The target is a HEAT repeat domain-containing protein from Pseudomonas.

Target sequence: MSMYSRFDVCISRYADDEVPTDYWSDVEVVNASGILEEFSDTDWSELLAAVNGKSEFWILRMCESMGSVADERALAVLLDLMFHESETVRYAALDAIRSMTSSGVEAGKCFALIASAIERAKQENNQAGRVSVLNLEHLLTSR

Starting binder sequence: SPLSKEEAGEIIKELLEENPPEEAARKAIKEFKEKIREAGESPVLSEDYIDALFLLSDILRDQ

Backbone model:
């Protein structure tokens, strides 16, 4: 079984609700991140090809697992999601990017695209998402 | 090159003529990925794909 398939099985167990369980948040998200750290180029390509066909809840669990993954290929997936039709998905992707930049992943080459997504998110009147977006903007501009 | 800057620009402009900017962006991204994959490449590894996303952002900003 490929590492992509192992990841899909792991995420799918926790993809039936918008709000994750305590067990996901405390335990299984780390396992999911560990699987991502073993992804080959083929696994990342499969994920990018599949992600927009996944349910919103699946995508939320994925984003939550990516924040600690120091890999630019995860950034490619998250940049795609910044154009997702769901505001909840767009905020989850931006928060994962914020977490990755706090962990030292270089996002600077994609700054213009991220900045455009930040400006749109500021206009969407979601207080919790707005705080995360402003924190990301600060991190990108102070580098 | 599976997706030149000129091809990406044409895709974006055509979609903006027929769609609101947000929908045009989503459709453009879908077409970019399809063109890269049709050429046997992976979008996640493709500088052409990332460059197309930069072009999309620039065009949307100028709208």
């Amino acid at each position: 079984m490929s590492m992509y398939s192992r990841f899909d099985v792991c995420i799918s167990r926790y993809a039936d609700d918008e709000v994750p369980t305590d067990y996901w948040s405390d335990v299984e998200v780390v396992n999911a991140s560990g699987i991502l750290e073993e992804f080959s180029d083929t696994d990342w390509s499969e994920l990018l090809a599949a992600v927009n066909g996944k349910s919103e809840f699946w995508i939320l669990r994925m984003c939550e697992s990516m924040g600690s993954v120091a890999d630019e290929r995860a950034l490619a997936v998250l940049l795609d999601l910044m154009f997702h039709e769901s505001e909840t998905v767009r905020y989850a992707a931006l928060d994962a990017i914020r977490s990755m930049t706090s962990s030292g992943v270089e996002a600077g080459k994609c700054f213009a695209l991220i900045a455009s997504a930040i400006e749109r998110a500021k206009q969407e009147n979601n207080q919790a998402g707005r705080v995360s977006v402003l924190n990301l903007e600060h991190l990108l501009t102070s580098r | 090159s599976p997706l030149s800057k000129e091809e990406a620009g044409e895709i974006i402009k055509e979609l903006l003529e027929e769609n609101p900017p947000e929908e045009a962006a989503r459709k453009a991204i879908k077409e970019f990925k399809e063109k890269i994959r049709e050429a046997g490449e992976s979008p996640v590894l493709s500088e052409d794909y990332i460059d197309a996303l930069f072009l999309l952002s620039d065009i949307l900003r100028d709208q």

Every structure and binding outcome here is a computed prediction, with no affinity measurement behind it.

## Design 1: Pro21 and Arg61

Changing binder proline 21 to lysine and arginine 61 to alanine is predicted to improve binding greatly. The starting binder cannot be placed reliably on the target, whereas this one can. Lys21, in helix 2, makes no lasting contact, and Ala61, in helix 3, only grazes target Ala112. Removing a long, charged side chain may let helix 3 settle, but neither change is tested alone. Both carry forward as the baseline.

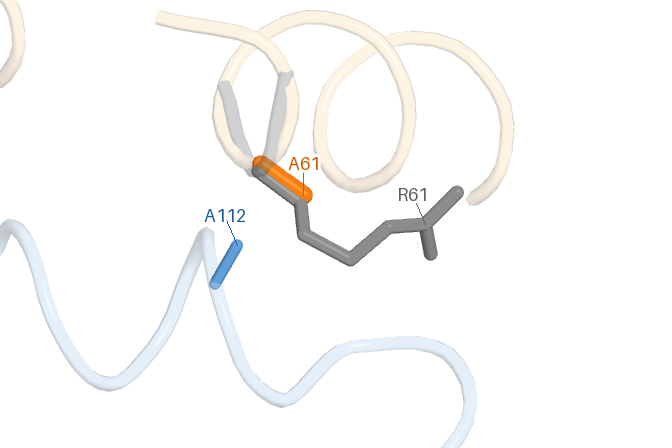
Arginine 61 to alanine near target Ala112, with the old binder laid onto the new pose, the old side chain gray, the new one orange and target residues blue. The close-ups each come from a single predicted structure, whose polar contacts are dashed; the description keeps to bonds found in a majority of the models.

## Design 2: Val44

Binder valine 44 to glutamate is predicted to destabilize the complex severely. In the baseline, this loop valine rests against target Trp44 and Leu48; with glutamate, the binder's placement becomes uncertain. A charge is probably a poor match for that hydrophobic patch, and the valine stays.

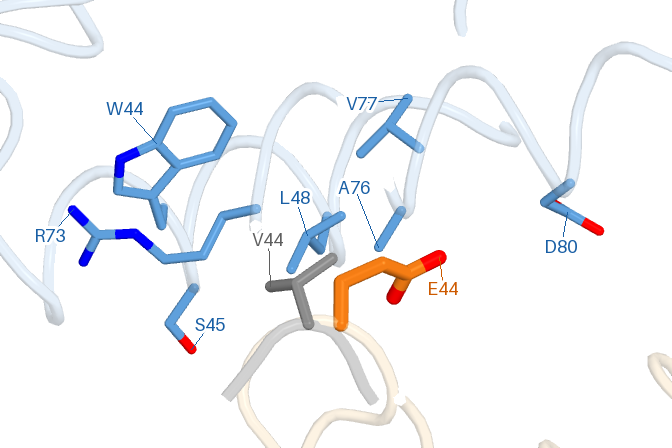
Valine 44 to glutamate, with target Trp44, Leu48 and Arg73.

## Design 3: Pro43 and Ser57

Together, binder proline 43 to leucine and serine 57 to leucine are predicted to impair binding sharply. Pro43, in the loop, normally touches target Leu48. Ser57, in helix 3, lies against target Cys110 and hydrogen bonds to the backbone of Lys109, Ala112 and Leu113. Leucine's side chain cannot make those bonds, though losing the rigid proline could also matter. No dependable pose emerges, and both changes are dropped.

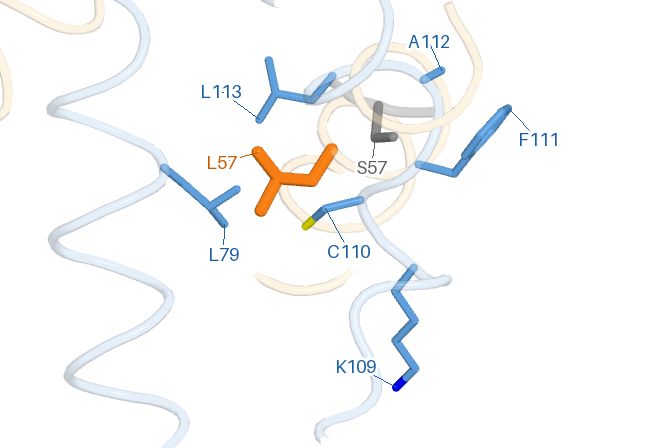
Serine 57 to leucine, overlaid on the baseline pose beside target Lys109, Cys110, Ala112 and Leu113.

## Design 4: Val44

Changing binder valine 44 to tyrosine is predicted to impair binding. The valine's contacts with target Trp44 and Leu48 give way to an uncertain arrangement. Tyrosine fares less badly than glutamate, perhaps because its ring is hydrophobic, but it seems too bulky here. The baseline stands.

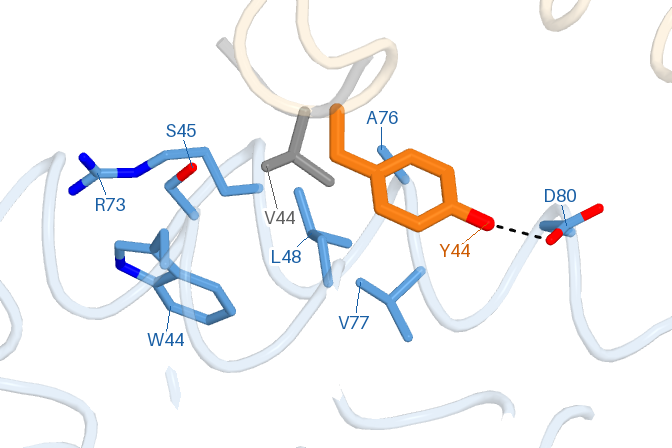
Valine 44 to tyrosine, with target Trp44, Leu48 and Arg73.

## Design 5: Arg26

With binder arginine 26 changed to aspartate, the complex is predicted to be strongly destabilized. Arg26 reaches from helix 2 to target Phe83, and the new design has no well-defined position. Arginine's long, positively charged side chain suits an aromatic ring, which a short, negative aspartate would probably cover poorly. Arg26 is kept.

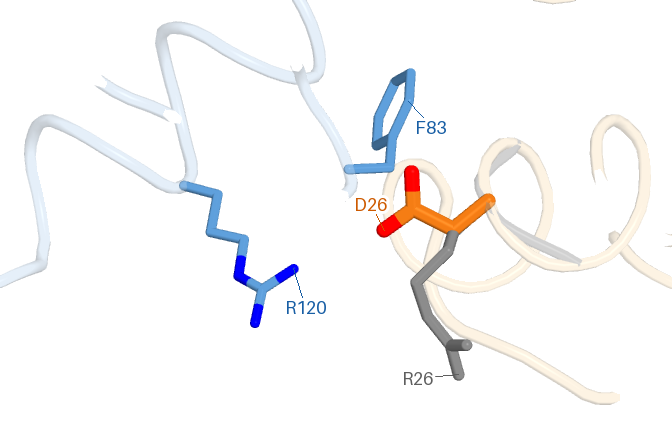
Arginine 26 to aspartate, overlaid on the baseline pose beside target Phe83 and Arg120.

## Design 6: Leu55 and Ser57

Binder leucine 55 to valine, paired with serine 57 to asparagine, is predicted to impair binding badly. Leu55 has no consistent target contact, while Ser57 bonds to the target backbone around Ala112. The altered binder docks unreliably. Asparagine may crowd the serine's site, or valine, which favors helices less than leucine, may unsettle helix 3. Neither is adopted.

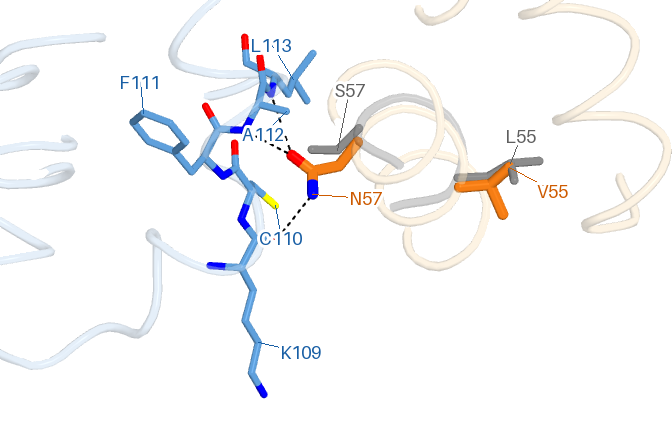
Serine 57 to asparagine and leucine 55 to valine, with target Lys109 through Leu113.

## Design 7: Ser42 and Ala61

Changing binder serine 42 to glycine and alanine 61 to isoleucine is predicted to destabilize the complex greatly. In the baseline, loop residue Ser42 touches and hydrogen bonds to target Ser45, and Ala61 brushes target Ala112. The new pose is unresolved. Glycine could loosen the loop and isoleucine could crowd helix 3, but their effects cannot be separated. Both are discarded.

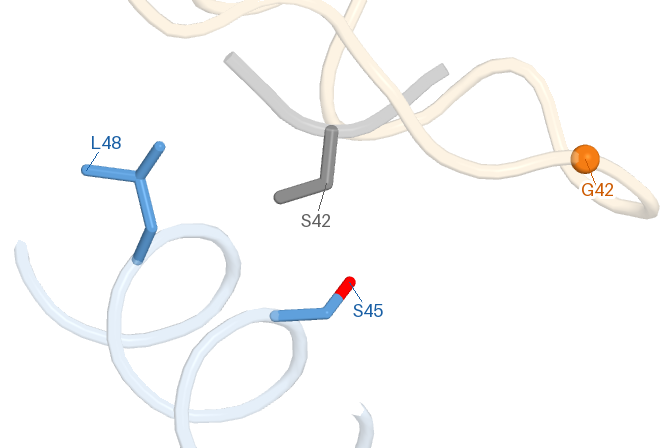
Serine 42 to glycine, overlaid on the baseline pose beside target Ser45 and Leu48.

## Design 8: Phe54

Binder phenylalanine 54 to tyrosine is predicted to improve binding substantially. The ring, in helix 3, still lies against target Lys109 and Cys110, and the residue now hydrogen bonds to target Glu72. The added hydroxyl probably explains the gain, since it supplies a donor for the carboxylate while preserving the packing. Binder Ser42 loses its hydrogen bond to target Ser45, so that bond appears dispensable. Tyr54 joins the baseline.

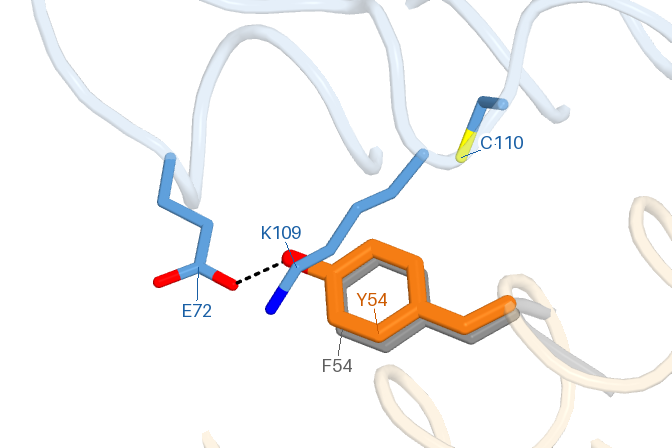
Phenylalanine 54 to tyrosine, with target Glu72, Lys109 and Cys110.

## Design 9: Arg37 and Tyr54

The combination of binder arginine 37 to histidine and tyrosine 54 to tryptophan is predicted to impair binding. Arg37, in helix 2, has a marginal contact with target Leu48 that histidine does not keep. Trp54 still meets target Lys109 but loses both Cys110 and the hydrogen bond to Glu72. Those losses are the likelier cause, although the histidine may contribute. The baseline is unchanged.

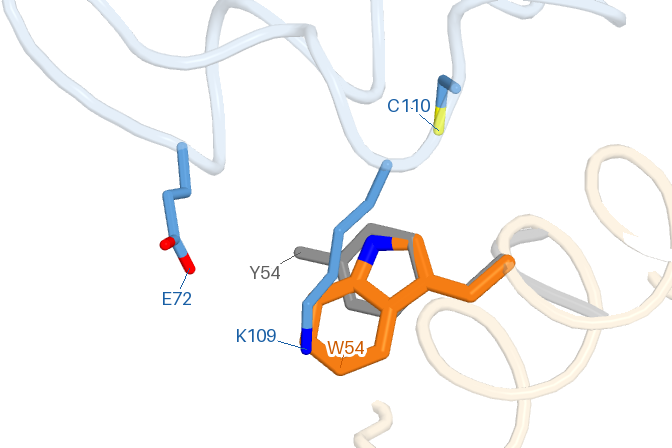
Tyrosine 54 to tryptophan, with target Glu72, Lys109 and Cys110.

## Design 10: Ser42 and Ala61

Binder serine 42 to asparagine and alanine 61 to valine are together predicted to destabilize the complex markedly. The serine sits against target Ser45 and the alanine just reaches target Ala112; once both are enlarged, no clear binding mode remains. Limited room at either site is a plausible explanation, and both original residues stay.

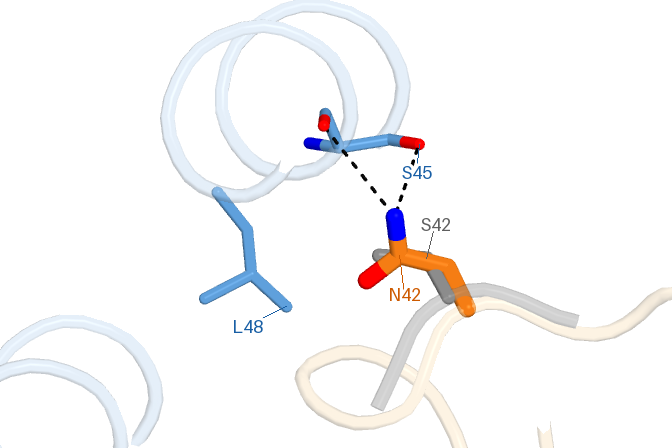
Serine 42 to asparagine, with target Ser45 and Leu48.

## Design 11: Leu45

Changing binder leucine 45 to asparagine is predicted to stabilize the complex. The leucine, in the loop, simply leans on target Asp41. Asparagine keeps that contact and adds a hydrogen bond to the Asp41 backbone, while binder Leu53 gains contact with target Ala76. An amide probably suits this polar spot better than a hydrocarbon does. This design becomes the baseline.

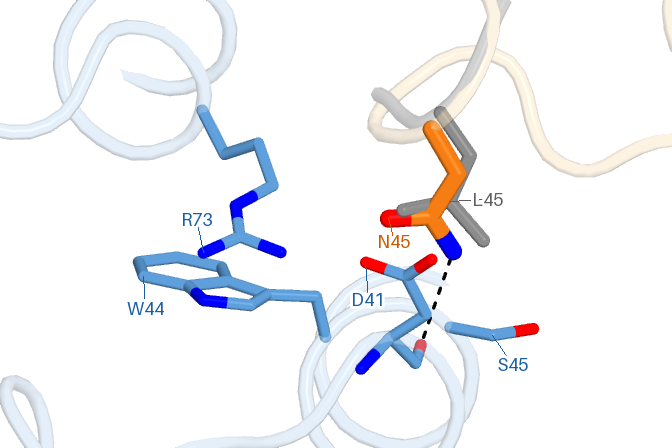
Leucine 45 to asparagine, with target Asp41, Trp44, Ser45 and Arg73.

## Design 12: Glu22 and Ala25

Binder glutamate 22 to arginine, along with alanine 25 to leucine, is predicted to impair binding severely. Both original residues face target Phe83 from helix 2, and Glu22 also lies against target Arg120 and forms a salt bridge with it. The new design lacks a trustworthy pose. Reversing the charge would set two arginines together, and leucine may not fit beside Phe83. Either could be responsible, and neither is kept.

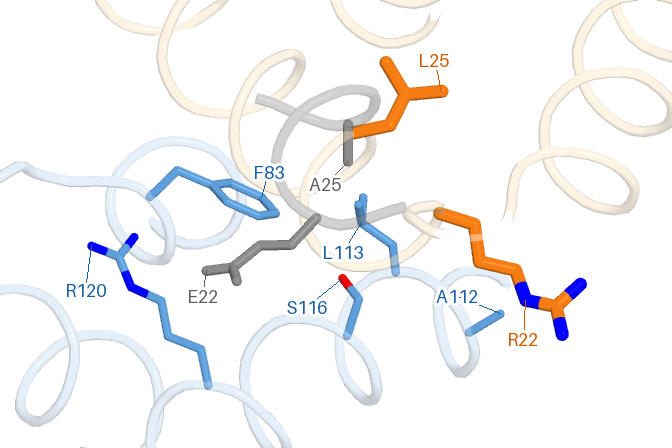
Glutamate 22 to arginine and alanine 25 to leucine, overlaid on the baseline pose beside target Phe83 and Arg120.

## Design 13: Ser57

Changing binder serine 57 to tryptophan is predicted to destabilize the complex greatly. The serine's hydrogen bonds, now to the backbone of target Cys110, Ala112 and Leu113, disappear and the binder shifts. Tryptophan instead touches target Met82, Phe83, Leu113, Ser116, Ala117 and Arg120, hydrogen bonding to Ser116.

Binder Lys33 gains contact with target Leu48, and binder Ser42 and Asn45 gain hydrogen bonds to target Ser45 and Asp41, respectively. However, binder Glu22 loses Phe83 and Arg120, including its salt bridge. The large ring apparently forces a poorer arrangement despite its new contacts, so the serine stays.

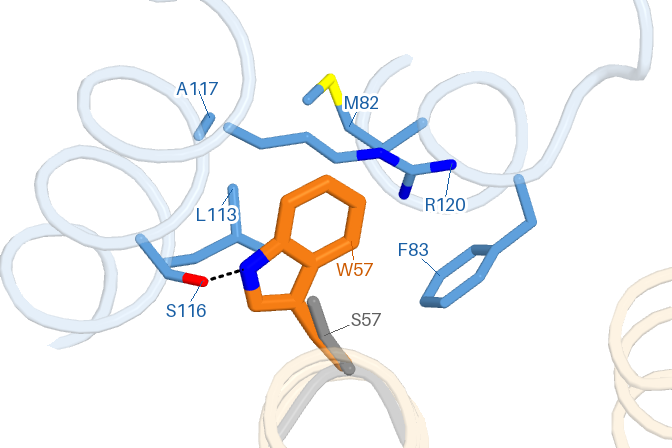
Serine 57 to tryptophan, with the old binder laid onto the new pose beside target Met82, Phe83, Leu113, Ser116 and Arg120.

## Design 14: Glu22 and Leu56

Binder glutamate 22 to aspartate and leucine 56 to histidine are jointly predicted to impair binding heavily. Aspartate keeps the charge but may be too short to reach target Arg120 and Phe83. Histidine puts a polar ring where Leu56, in helix 3, meets target Leu113. The resulting pose is too uncertain to show which matters, and both changes are dropped.

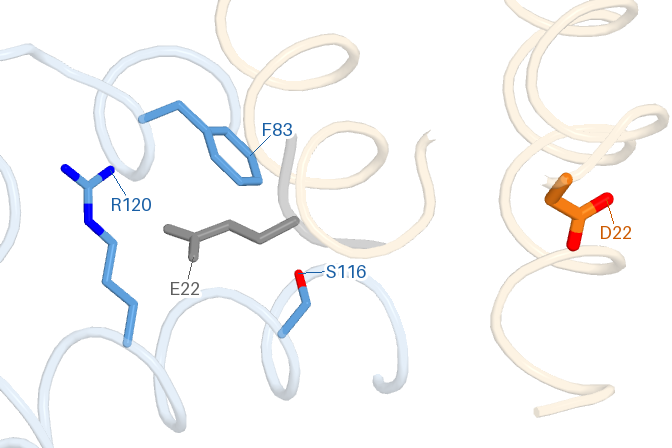
Glutamate 22 to aspartate, overlaid on the baseline pose beside target Phe83, Ser116 and Arg120.

## Design 15: Glu31

Binder glutamate 31 to isoleucine is predicted to leave binding essentially unchanged. Neither residue at this helix 2 position makes sustained contact with the target, which probably explains why such different chemistry is tolerated. The baseline retains glutamate.

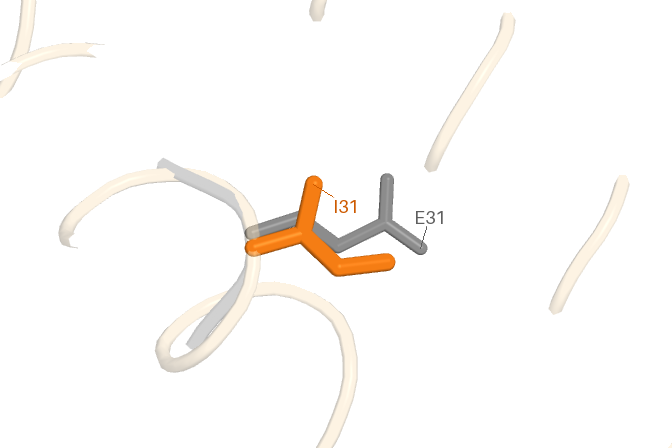
Glutamate 31 to isoleucine, with no target residue near enough to be drawn.

## Design 16: Val44 and Leu60

Changing binder valine 44 to tryptophan and leucine 60 to tyrosine is predicted to destabilize the complex sharply. Val44 nestles among target Trp44, Leu48 and Arg73, while Leu60, in helix 3, covers target Ala112 and Leu113. With both rings present, the binder finds no convincing position. Crowding at position 44 would agree with the tyrosine tried there, though position 60 may share the blame. Neither change carries forward.

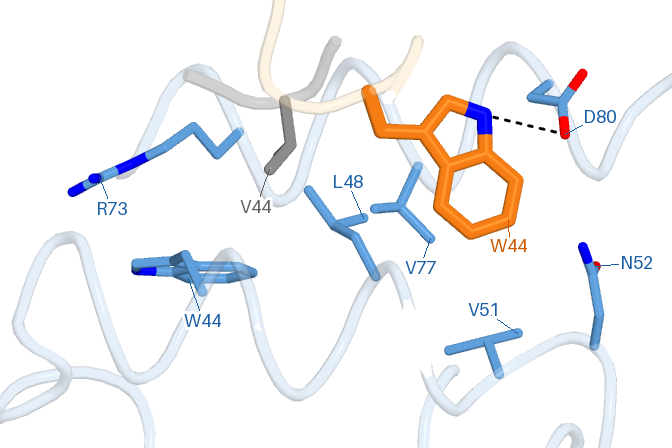
Valine 44 to tryptophan, with target Trp44, Leu48, Arg73 and Val77.

## Design 17: Ser57

On its own, binder serine 57 to asparagine is predicted to impair binding greatly. Locally, the contacts look richer: asparagine hydrogen bonds to the backbone of target Lys109, Phe111, Ala112 and Leu113, and adds packing with Lys109, Ala112 and Leu113 to that with Cys110. Binder Ser42 also regains its bond to target Ser45.

Elsewhere, binder Ile29 loses target Asp80 and Leu113, and binder Leu60 loses target Ala112. Even this modestly larger side chain may hold the helices away from the target. Ser57 remains.

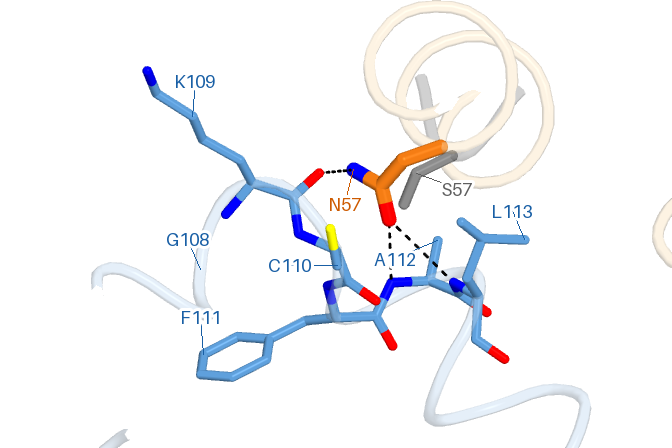
Serine 57 to asparagine, with target Gly108 through Leu113.

## Design 18: Leu60 and Ala61

Binder leucine 60 to tyrosine, with alanine 61 to methionine, is predicted to destabilize the complex strongly. Tyr60 keeps target Ala112 but trades Leu113 for Ser116, and Met61 meets Ala112 more fully than alanine does. Binder Ser42 again bonds to target Ser45, but binder Ile29 loses target Leu113 and binder Lys33 loses its packing with target Asp80. The combined bulk seems to disturb the fit of helix 2 as well, and both changes are rejected.

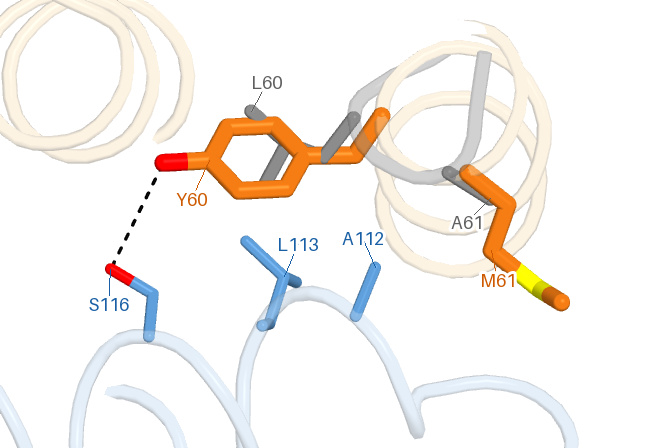
Leucine 60 to tyrosine and alanine 61 to methionine, with target Ala112, Leu113 and Ser116.

## The resulting binder

Design 11 is the best overall, carrying proline 21 to lysine, leucine 45 to asparagine, phenylalanine 54 to tyrosine and arginine 61 to alanine. Its interface is modelled with confidence, and it is predicted to improve binding greatly over the start.

Final binder sequence: SPLSKEEAGEIIKELLEENPKEEAARKAIKEFKEKIREAGESPVNSEDYIDALYLLSDILADQ

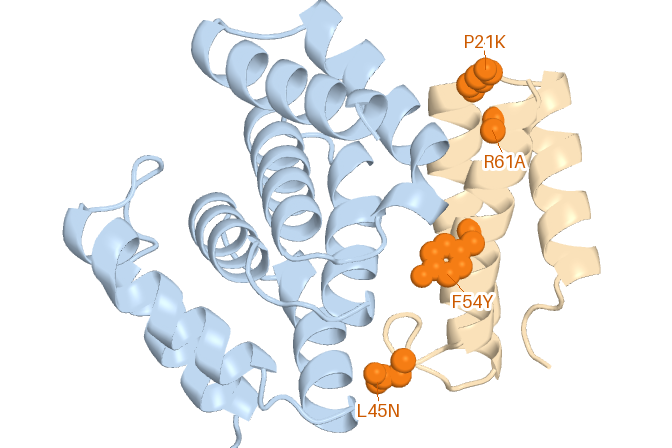
The whole final complex, with the target pale blue, the binder pale orange and side chains that differ from the start as orange spheres.

## What the target wants

On binder helix 2, the predictions favor covering target Phe83 with Glu22, a small Ala25, a long Arg26 and a hydrophobic Ile29, which also reaches target Leu113. Salt bridges join binder Glu22 to target Arg120 and binder Lys33 to target Asp80.

In the loop, they favor a compact hydrophobic valine at position 44, beside Pro43, against the target's Trp44 and Leu48 patch. Position 45 does better with an amide that bonds to the backbone of target Asp41.

On helix 3, they favor tyrosine at 54 to reach target Glu72, and a small serine at 57 to bond with the target backbone around Cys110 to Leu113. Leucines at 53, 56 and 60 cover target Ala76, Ala112 and Leu113. Alanine is the best-supported choice at 61, although that position is never changed alone.

The predictions argue against a negative charge at binder position 26 or 44, an aromatic ring at 44 and anything larger than serine at 57. Paired changes also suggest caution with bulk at 25, 60 and 61, and with replacing Glu22. Extra contacts at one position appear to be a poor trade when they cost existing packing across the interface.